Changing a nanobody against a membrane-anchored ubiquitin-fold protein, one trial at a time

What can a binder do with Glu36? This target residue puts a negative charge on a helix, with the small Ala40 and the greasy Leu39 close by on the same helix. Around them lie a strand carrying Lys23 and Phe25, and loops carrying Trp42, Asp45 and Arg51. The target is a membrane-anchored ubiquitin-fold protein from Streptophytina, and the sequence shown may be only one domain of it.

Target sequence: MTGNQEQFEIKFRLTDGSDIGPKSFPAATSIATLKESILAQWPKDKENVPRTIKDLKLISAGKILENNKTVGECQSQSPLCDTPGTVTTMHVVVQPPTTDKDKKAANDAAHHKCGCVIL

The binder is a nanobody, a single antibody domain that makes contact through three loops, CDR1 to CDR3, and parts of its framework. Residues in both chains are numbered sequentially along the sequences shown. The structures and binding effects described here are all computed predictions, not laboratory findings.

Starting binder: QVQLVESGGALVQPGGSLRLSCAASGFTSRILVSRWYRQAPGKEREWVAGMPRIEGLASYEDSVKGRFTISRDDARNTVYLQMNSLKPEDTAVYYCNVISEGDYWGQGTQVTVSS

In silico complex, binder last:
Amino acid sequence: MTGNQEQFEIKFRLTDGSDIGPKSFPAATSIATLKESILAQWPKDKENVPRTIKDLKLISAGKILENNKTVGECQSQSPLCDTPGTVTTMHVVVQPPTTDKDKKAANDAAHHKCGCVIL
Amino acid sequence: QVQLVESGGALVQPGGSLRLSCAASGFTSRILVSRWYRQAPGKEREWVAGMPRIEGLASYEDSVKGRFTISRDDARNTVYLQMNSLKPEDTAVYYCNVISEGDYWGQGTQVTVSS
Repeated sequence: MTGNQEQFEIKFRLTDGSDIGPKSFPAATSIATLKESILAQWPKDKENVPRTIKDLKLISAGKILENNKTVGECQSQSPLCDTPGTVTTMHVVVQPPTTDKDKKAANDAAHHKCGCVIL
Repeated sequence: QVQLVESGGALVQPGGSLRLSCAASGFTSRILVSRWYRQAPGKEREWVAGMPRIEGLASYEDSVKGRFTISRDDARNTVYLQMNSLKPEDTAVYYCNVISEGDYWGQGTQVTVSS
């Protein structure tokens, strides 16, 4: 048996528009490991630095990728890249450790609109 | 109490080698990610190398590829940066960073490459 593991060239697009990579990953690489690799390559001491893989979401082709899946599994279930043999772009969304500002902001907005909700 | 203790920074001639160490202590959780950054005078801190738990997936800034190697000794919770073929442009304060239950930084160690 001489089959090689399929390799994927993956570029990670950050929310500020900058990129990490591209870097080649075996198909067996887990999404959790991709997130560790993103953290490992995090450029500069940027504002809003993720502290753990829980602070990251990877999005490809409109889908949030699950930590326990491999790159190969994600490709089989839906396209990871537009064209075979090219660099796959995954979008990285950084959520702060107490990120629920979007959720809390919605609650806080309702709260603020109601004025002093607490009697 | 969590500590990162860096060592190995020195003055060295161009073409020389150095090995930086970053000893981590007080951690109760595994180190998930290890990184090295550097800051030259008058410049912003820049990423040099980083490593997830899978050591074969280490990544390097283009100007150091093939010259620098990040590694670790999990038993000692120590991260290394082997720097070979050093150039004057590698002169900087080098900072160790690890991610475990939090994001932790070393104090920096000076590397000077000059004849």

This starting binder is the first parent. Each trial changes the current parent, and a changed design becomes the new parent only if its predicted binding is stronger.

1. Pro52 sits in the binder's CDR2 and packs against Glu36 and Ser37 of the target helix. What happens with P52N, which puts a polar side chain there? The change is predicted to weaken binding by a wide margin, so the parent stays. The model gives no reliable placement for Asn52, so its new contacts cannot be read. A likely reason is that asparagine lacks proline's rigid ring, which both restrains the loop and offers a compact nonpolar surface.

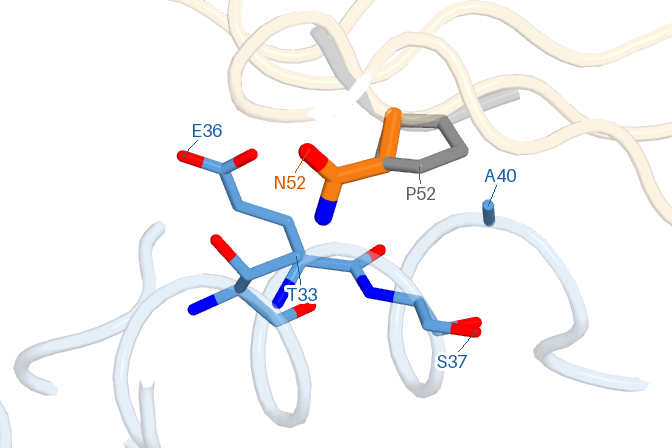
P52N laid onto the parent's pose, with the old side chain gray, the new one orange and target residues Thr33, Glu36, Ser37 and Ala40 blue. Throughout, dashed lines are the polar contacts of just the one model drawn; a bond that most other predictions lack is treated as absent in the text.

2. Further along CDR2, the binder's Leu57 rests on the target's Phe25. Would an aromatic partner do better, as in L57Y? Predicted binding is weaker, and the parent is kept. Leucine's packing on Phe25 is the contact at stake, and the model does not place Tyr57 with any certainty. Perhaps tyrosine, larger and carrying a hydroxyl group, suits this spot less well than the smaller, wholly nonpolar leucine.

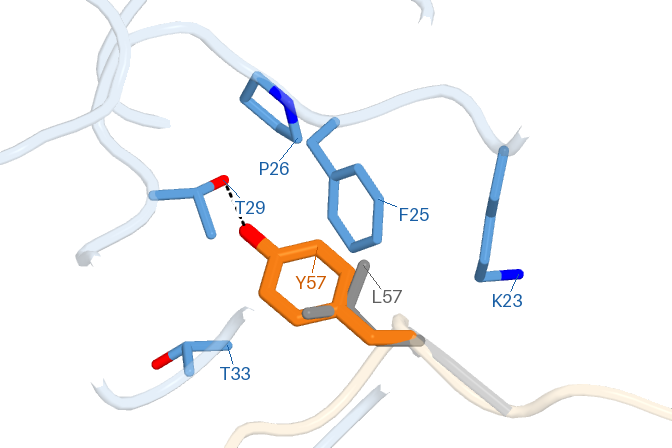
L57Y near target residues Lys23, Phe25, Pro26, Thr29 and Thr33.

3. Can a residue that hardly meets the target still matter? M51I tests this in CDR2, where the binder's Met51 only grazes the target's Ala40. The change is predicted to weaken binding, and the parent does not move. Ile51 has no dependable modelled position, and the old contact was slight to begin with. The contacts therefore do not explain the loss.

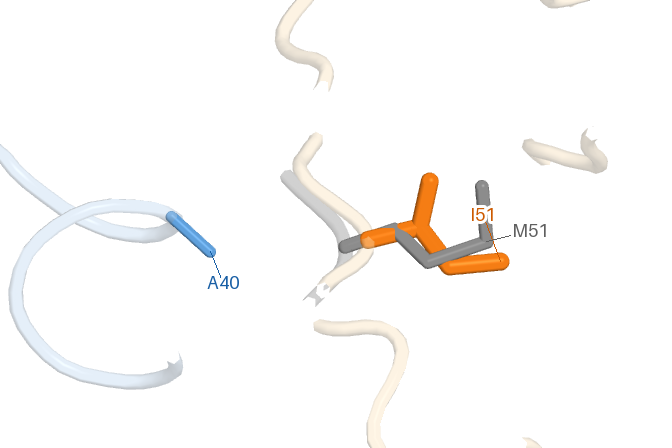
M51I laid onto the parent's pose, with target residue Ala40.

4. Next door is Gly50, which has no side chain and lies just within reach of the target's Ala40. What if it gains a long, negatively charged one, through G50E? Predicted binding is much weaker, so the parent remains. No trustworthy position emerges for Glu50. Size offers a plausible reason: where glycine takes up almost no room, glutamate has to fit a whole side chain close to the target helix.

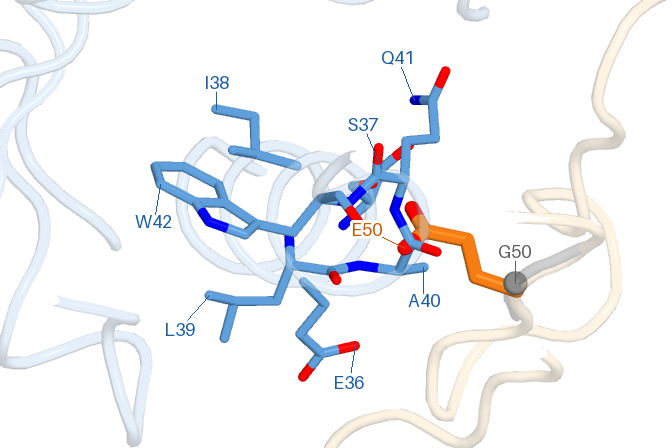
G50E laid onto the parent's pose, with target residues Glu36, Ser37, Ile38, Leu39, Ala40, Gln41 and Trp42.

5. Suppose two CDR2 positions change together, P52S and L57E. Does a small polar residue at one, with a negative charge at the other, suit the target? The pair is predicted to weaken binding greatly, and the parent stands. In the parent, Pro52 packs on the target's Glu36 and Ser37, and Leu57 on its Phe25; neither replacement is placed with confidence. Both changes swap a nonpolar side chain for a polar or charged one, which may cost packing, but the trial cannot divide the blame.

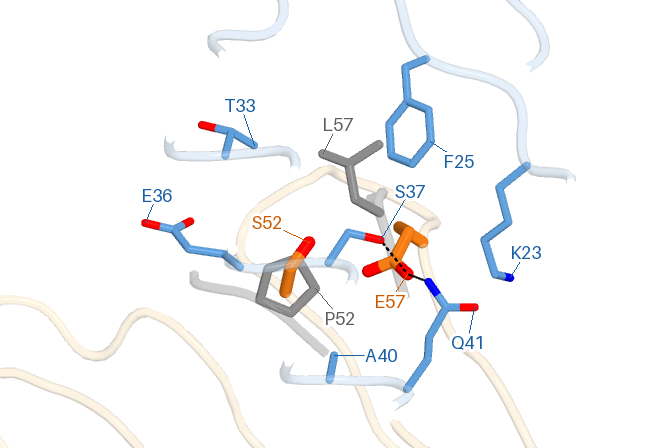
P52S and L57E near target residues Lys23, Phe25, Thr33, Glu36, Ser37, Ala40 and Gln41.

6. What about two places with little or no hold on the target? G56S is in CDR2, where the binder's Gly56 has no steady contact, and D103S is in CDR3, where Asp103 lightly brushes the target's Arg51. Together they are predicted to strengthen binding, and the design with both becomes the new parent. Yet neither Ser56 nor Ser103 shows a steady contact with the target. The contacts leave the gain unexplained, and nothing here separates one change from the other.

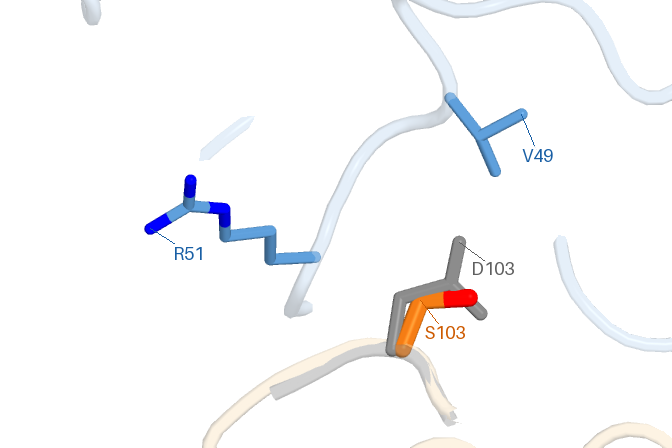
D103S near target residues Val49 and Arg51.

7. With the new parent in hand, does Gly50 accept a shorter acid, in G50D? Predicted binding is again far weaker, and the parent holds. Asp50 has no reliable modelled position, while the glycine it replaces only skims the target's Ala40. Aspartate is smaller than the glutamate of G50E, but it is still a charged side chain where there was none, so the same inference about lack of room fits both.

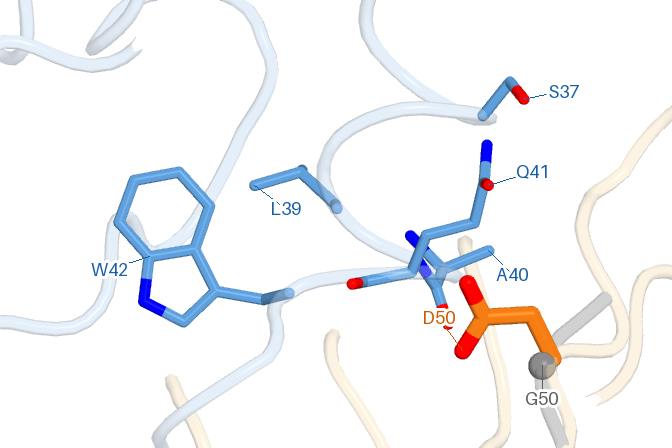
G50D laid onto the parent's pose, with target residues Ser37, Leu39, Ala40, Gln41 and Trp42.

8. The binder's Ser59, at the end of CDR2, hydrogen-bonds to the target's Lys23 and packs on Gln41. Is greasy contact a fair trade for that bond, as S59L proposes? Binding is predicted to weaken, and the parent is unchanged. Leu59 does pack on both Lys23 and Gln41, and elsewhere the backbone of the binder's Ser100 picks up a hydrogen bond to the target's Thr52. The lost hydrogen bond is the likely cost, since leucine's side chain cannot form one.

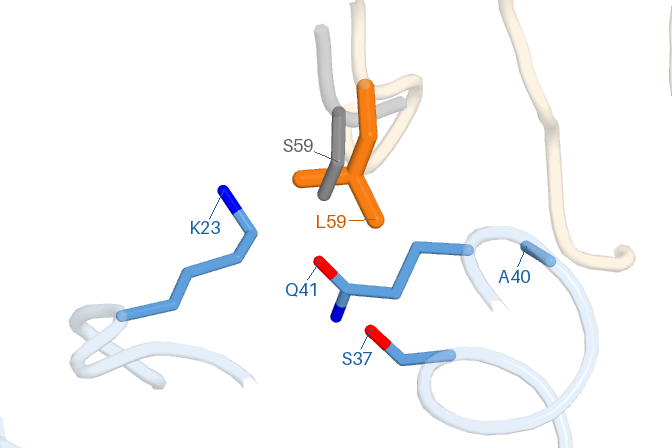
S59L near target residues Lys23, Ser37, Ala40 and Gln41.

9. Does the CDR2 pair fare differently with asparagine, as P52N and L57E? The two together are predicted to weaken binding severely, and the parent is retained. Before the change, Pro52 packs on the target's Glu36 and Ser37, and Leu57 on its Lys23 and Phe25. Neither new residue has a clear modelled position. Nonpolar packing is probably lost; P52N did badly alone in the starting design, but how much L57E adds cannot be told.

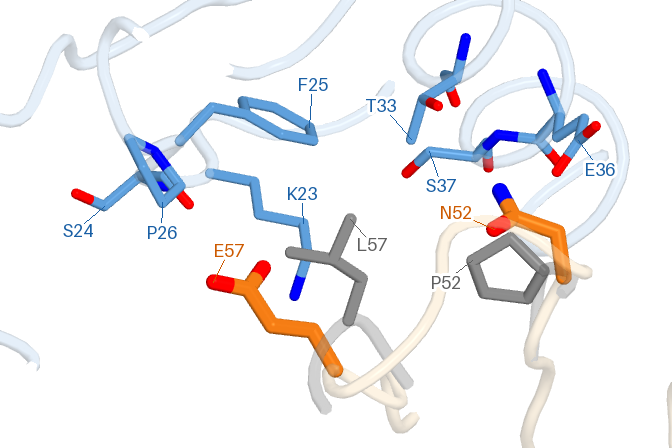
P52N and L57E laid onto the parent's pose, with target residues Lys23, Ser24, Phe25, Pro26, Thr33, Glu36 and Ser37.

10. The target's Glu36 is negative, so why not offer it a positive charge from position 52, with P52K? Despite the appealing charge match, the change is predicted to weaken binding a great deal, and the parent stays in place. The model finds no dependable pose for Lys52. It seems that opposite charge does not make up for losing proline's rigid, compact shape, and the binder's Arg53 already forms a salt bridge with Glu36.

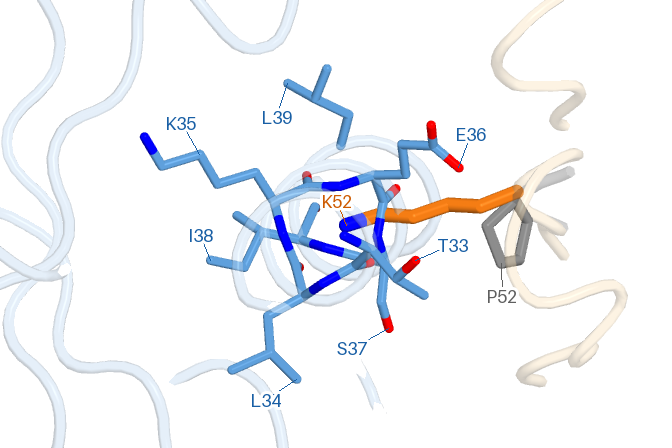
P52K laid onto the parent's pose, with target residues Thr33, Leu34, Lys35, Glu36, Ser37, Ile38 and Leu39.

11. What if position 50 receives an uncharged but rigid residue, G50P, while I54V trims a nearby CDR2 side chain? The combination is predicted to weaken binding strongly, and the parent is not replaced. Gly50 lies at the edge of the target's Ala40, and Ile54 packs on the target's Thr33; both replacements are left without a confident placement. Proline is bulkier and stiffer than glycine, which may be the trouble, though I54V was changed too and may share in it.

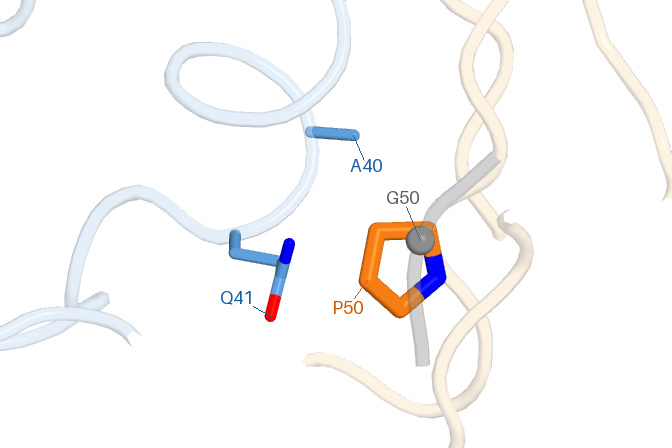
G50P near target residues Ala40 and Gln41.

12. Would arginine, with its longer reach and broader charged group, manage at position 52? P52R is predicted to weaken binding by a large margin, so the parent carries on. The packing of Pro52 on the target's Glu36 and Ser37 is put at risk, and Arg52 has no position that can be trusted. The inference drawn for lysine holds here as well: a positive charge near Glu36 does not stand in for proline's shape.

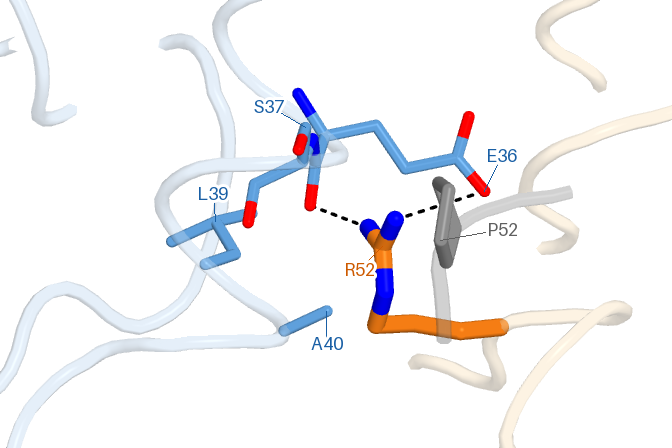
P52R near target residues Glu36, Ser37, Leu39 and Ala40.

13. If charge is not the answer at position 52, is a nonpolar side chain? P52I tries one, alongside I99F, which enlarges a CDR3 residue that packs on the target's Leu39. Predicted binding is much weaker, and the parent survives. Neither Ile52 nor Phe99 is confidently placed. Isoleucine is nonpolar but lacks proline's ring, and phenylalanine is bulkier than isoleucine; either could be at fault, and the trial does not say which.

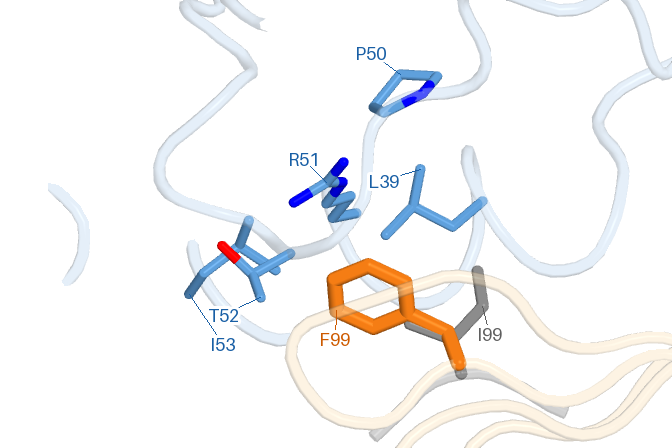
I99F laid onto the parent's pose, with target residues Leu39, Pro50, Arg51, Thr52 and Ile53.

14. The target's Arg51 carries a positive charge, and the binder's Gly102, in CDR3, barely reaches it. Can G102D give that charge a partner? The change is predicted to strengthen binding, and the design carrying it becomes the new parent. Asp102 now forms a salt bridge with Arg51, and the backbone of the binder's Ser100 gains a hydrogen bond to the target's Thr52. The attraction between opposite charges is the simplest explanation.

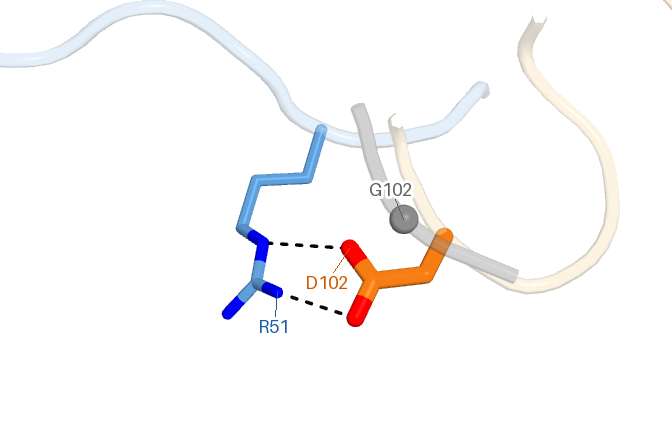
G102D near target residue Arg51.

15. Arg30, in the binder's CDR1, has no steady contact with the target. Can reversing its charge, with R30E, make any difference? Predicted binding is stronger, and this design takes over as the parent. Glu30 makes no steady contact either, so the contacts do not account for the improvement.

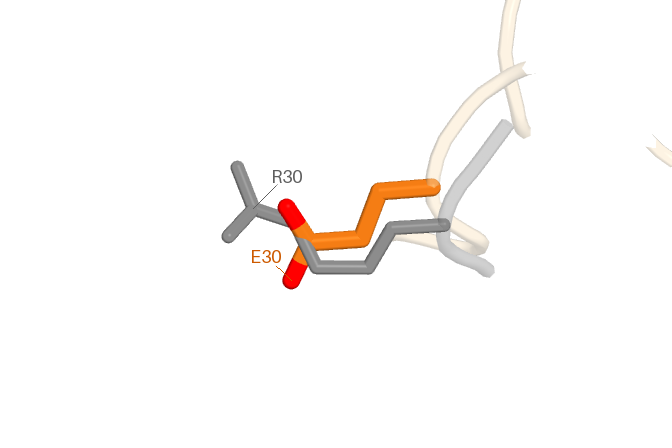
R30E in CDR1, with no target residue close enough to be drawn.

16. What if the negative charge in CDR3 shifts along by one residue, with D102Y and S103D together? The pair is predicted to weaken binding, and the parent keeps its place. In the parent, Asp102 packs on the target's Arg51 and forms a salt bridge with it, while Ser103 packs there too and shares a backbone-to-backbone hydrogen bond. Afterwards, Tyr102 and Asp103 only graze Arg51. The binder's Tyr37 also loses its hydrogen bond to the backbone of the target's Trp42, although Ile54 packs on Thr33. Loss of the salt bridge is a reasonable suspect, but the two changes cannot be separated.

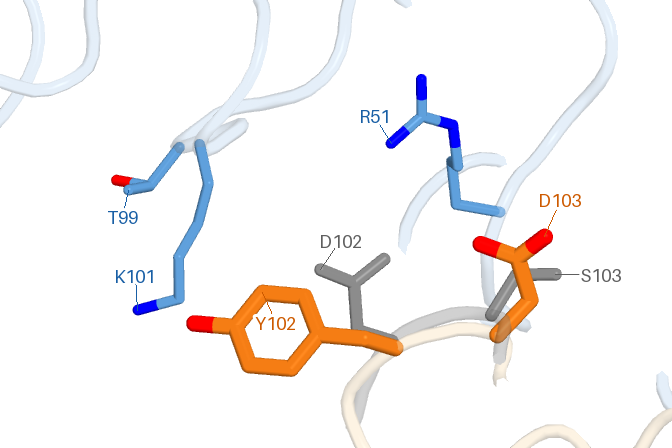
D102Y and S103D near target residues Arg51, Thr99 and Lys101.

17. In CDR1, the side chain of the binder's Arg35 hydrogen-bonds to the backbone of the target's Leu39, and it packs on Ala40. Can an aromatic ring take over, as in R35F? The change is predicted to weaken binding drastically, leaving the parent as it was. The binder now sits differently on the target, with Phe35 packing on His91 instead. Phenylalanine's side chain cannot make the hydrogen bond that arginine made, which may help explain why the original arrangement is not kept.

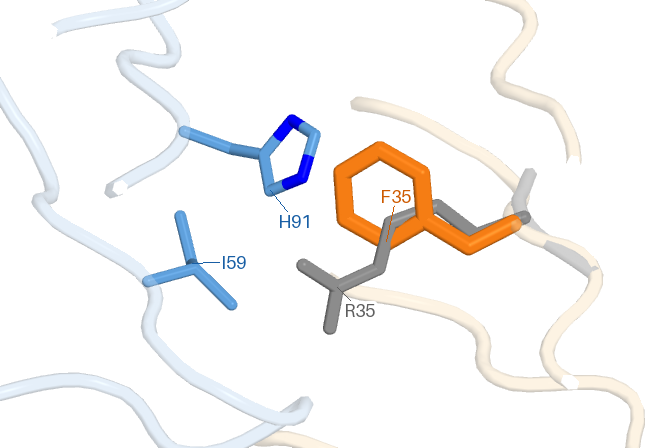
R35F near target residues Ile59 and His91, with the old binder laid onto the new pose.

18. How much does the length of an acidic side chain matter at position 101 of CDR3? E101D shortens it and keeps the charge. Predicted binding is about the same, and the parent is not replaced. Both Glu101 and Asp101 just brush the target's Thr52. With the charge preserved and so little contact before or after, a near-neutral result is unsurprising.

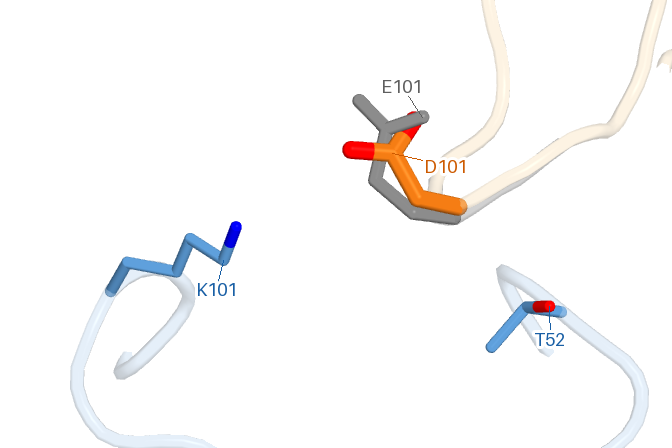
E101D near target residues Thr52 and Lys101.

19. Return to the target's Glu36. The binder's Arg53 meets it in three ways: a backbone hydrogen bond, packing and a salt bridge. What is left if R53I removes the charge? Binding is predicted to weaken dramatically, and the parent remains. Ile53 of the binder keeps the backbone hydrogen bond and the packing, but the salt bridge is gone, since isoleucine has no charge. Contacts also disappear elsewhere: the binder's Leu32 no longer packs on the target's own Ile53, and the backbone hydrogen bonds from Ser100 to Thr52 and between Ser103 and Arg51 are lost. The missing charge pair is the most direct explanation.

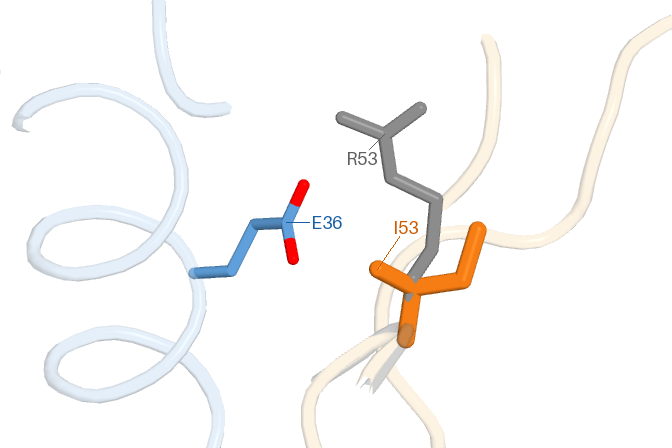
R53I near target residue Glu36.

The overall best is therefore the parent that came out of R30E. It differs from the starting binder by R30E, G56S, G102D and D103S, and its predicted binding is far stronger than the start's, with moderate confidence in the modelled interface.

Final binder: QVQLVESGGALVQPGGSLRLSCAASGFTSEILVSRWYRQAPGKEREWVAGMPRIESLASYEDSVKGRFTISRDDARNTVYLQMNSLKPEDTAVYYCNVISEDSYWGQGTQVTVSS

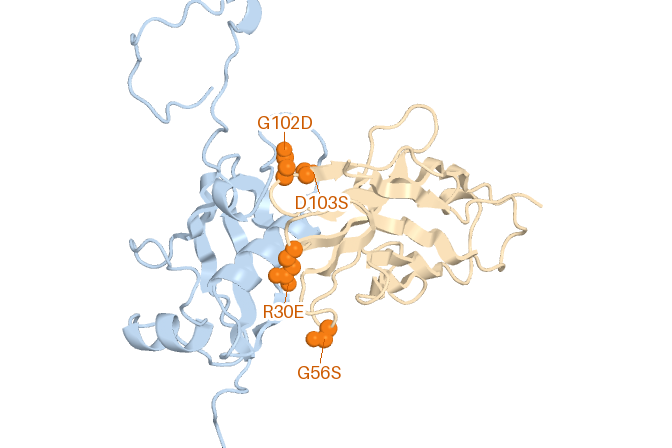
The whole final complex, with the target pale blue, the binder pale orange and the side chains that differ from the start shown as orange spheres.

What does this target want from a binder?

At the helix, the predictions favor a positive charge at binder position 53 to pair with Glu36, and arginine at position 35 to hydrogen-bond to the backbone of Leu39. They favor proline at position 52: polar, positively charged and nonpolar replacements all did badly, though serine and isoleucine were tried only alongside other changes. They also favor leaving position 50 as glycine. Both acids failed there alone, and proline failed in company with I54V.

At the strand, leucine at position 57 looks better than tyrosine beside Phe25; glutamate was tried only with changes at position 52, so its own effect is open. Serine at position 59, able to hydrogen-bond to Lys23, is preferred to leucine. Methionine at position 51 is preferred to isoleucine, for reasons the contacts do not show.

Near Arg51, the predictions favor a negative charge at position 102, with serine at 103 as its neighbor. Moving the acid to 103 while placing tyrosine at 102 did worse, but as a pair. Position 101 tolerates either acid.

The things to avoid, then, are bulk at position 50, loss of proline at 52, and loss of the charged or hydrogen-bonding side chains at 53, 35 and 59. Two cautions remain. R30E, and G56S with D103S, are predicted to help without contacts that explain why. And the binder's Val33 and Trp47, which also pack on the helix around Ala40, were never changed, so their importance is only suggested by the modelled contacts.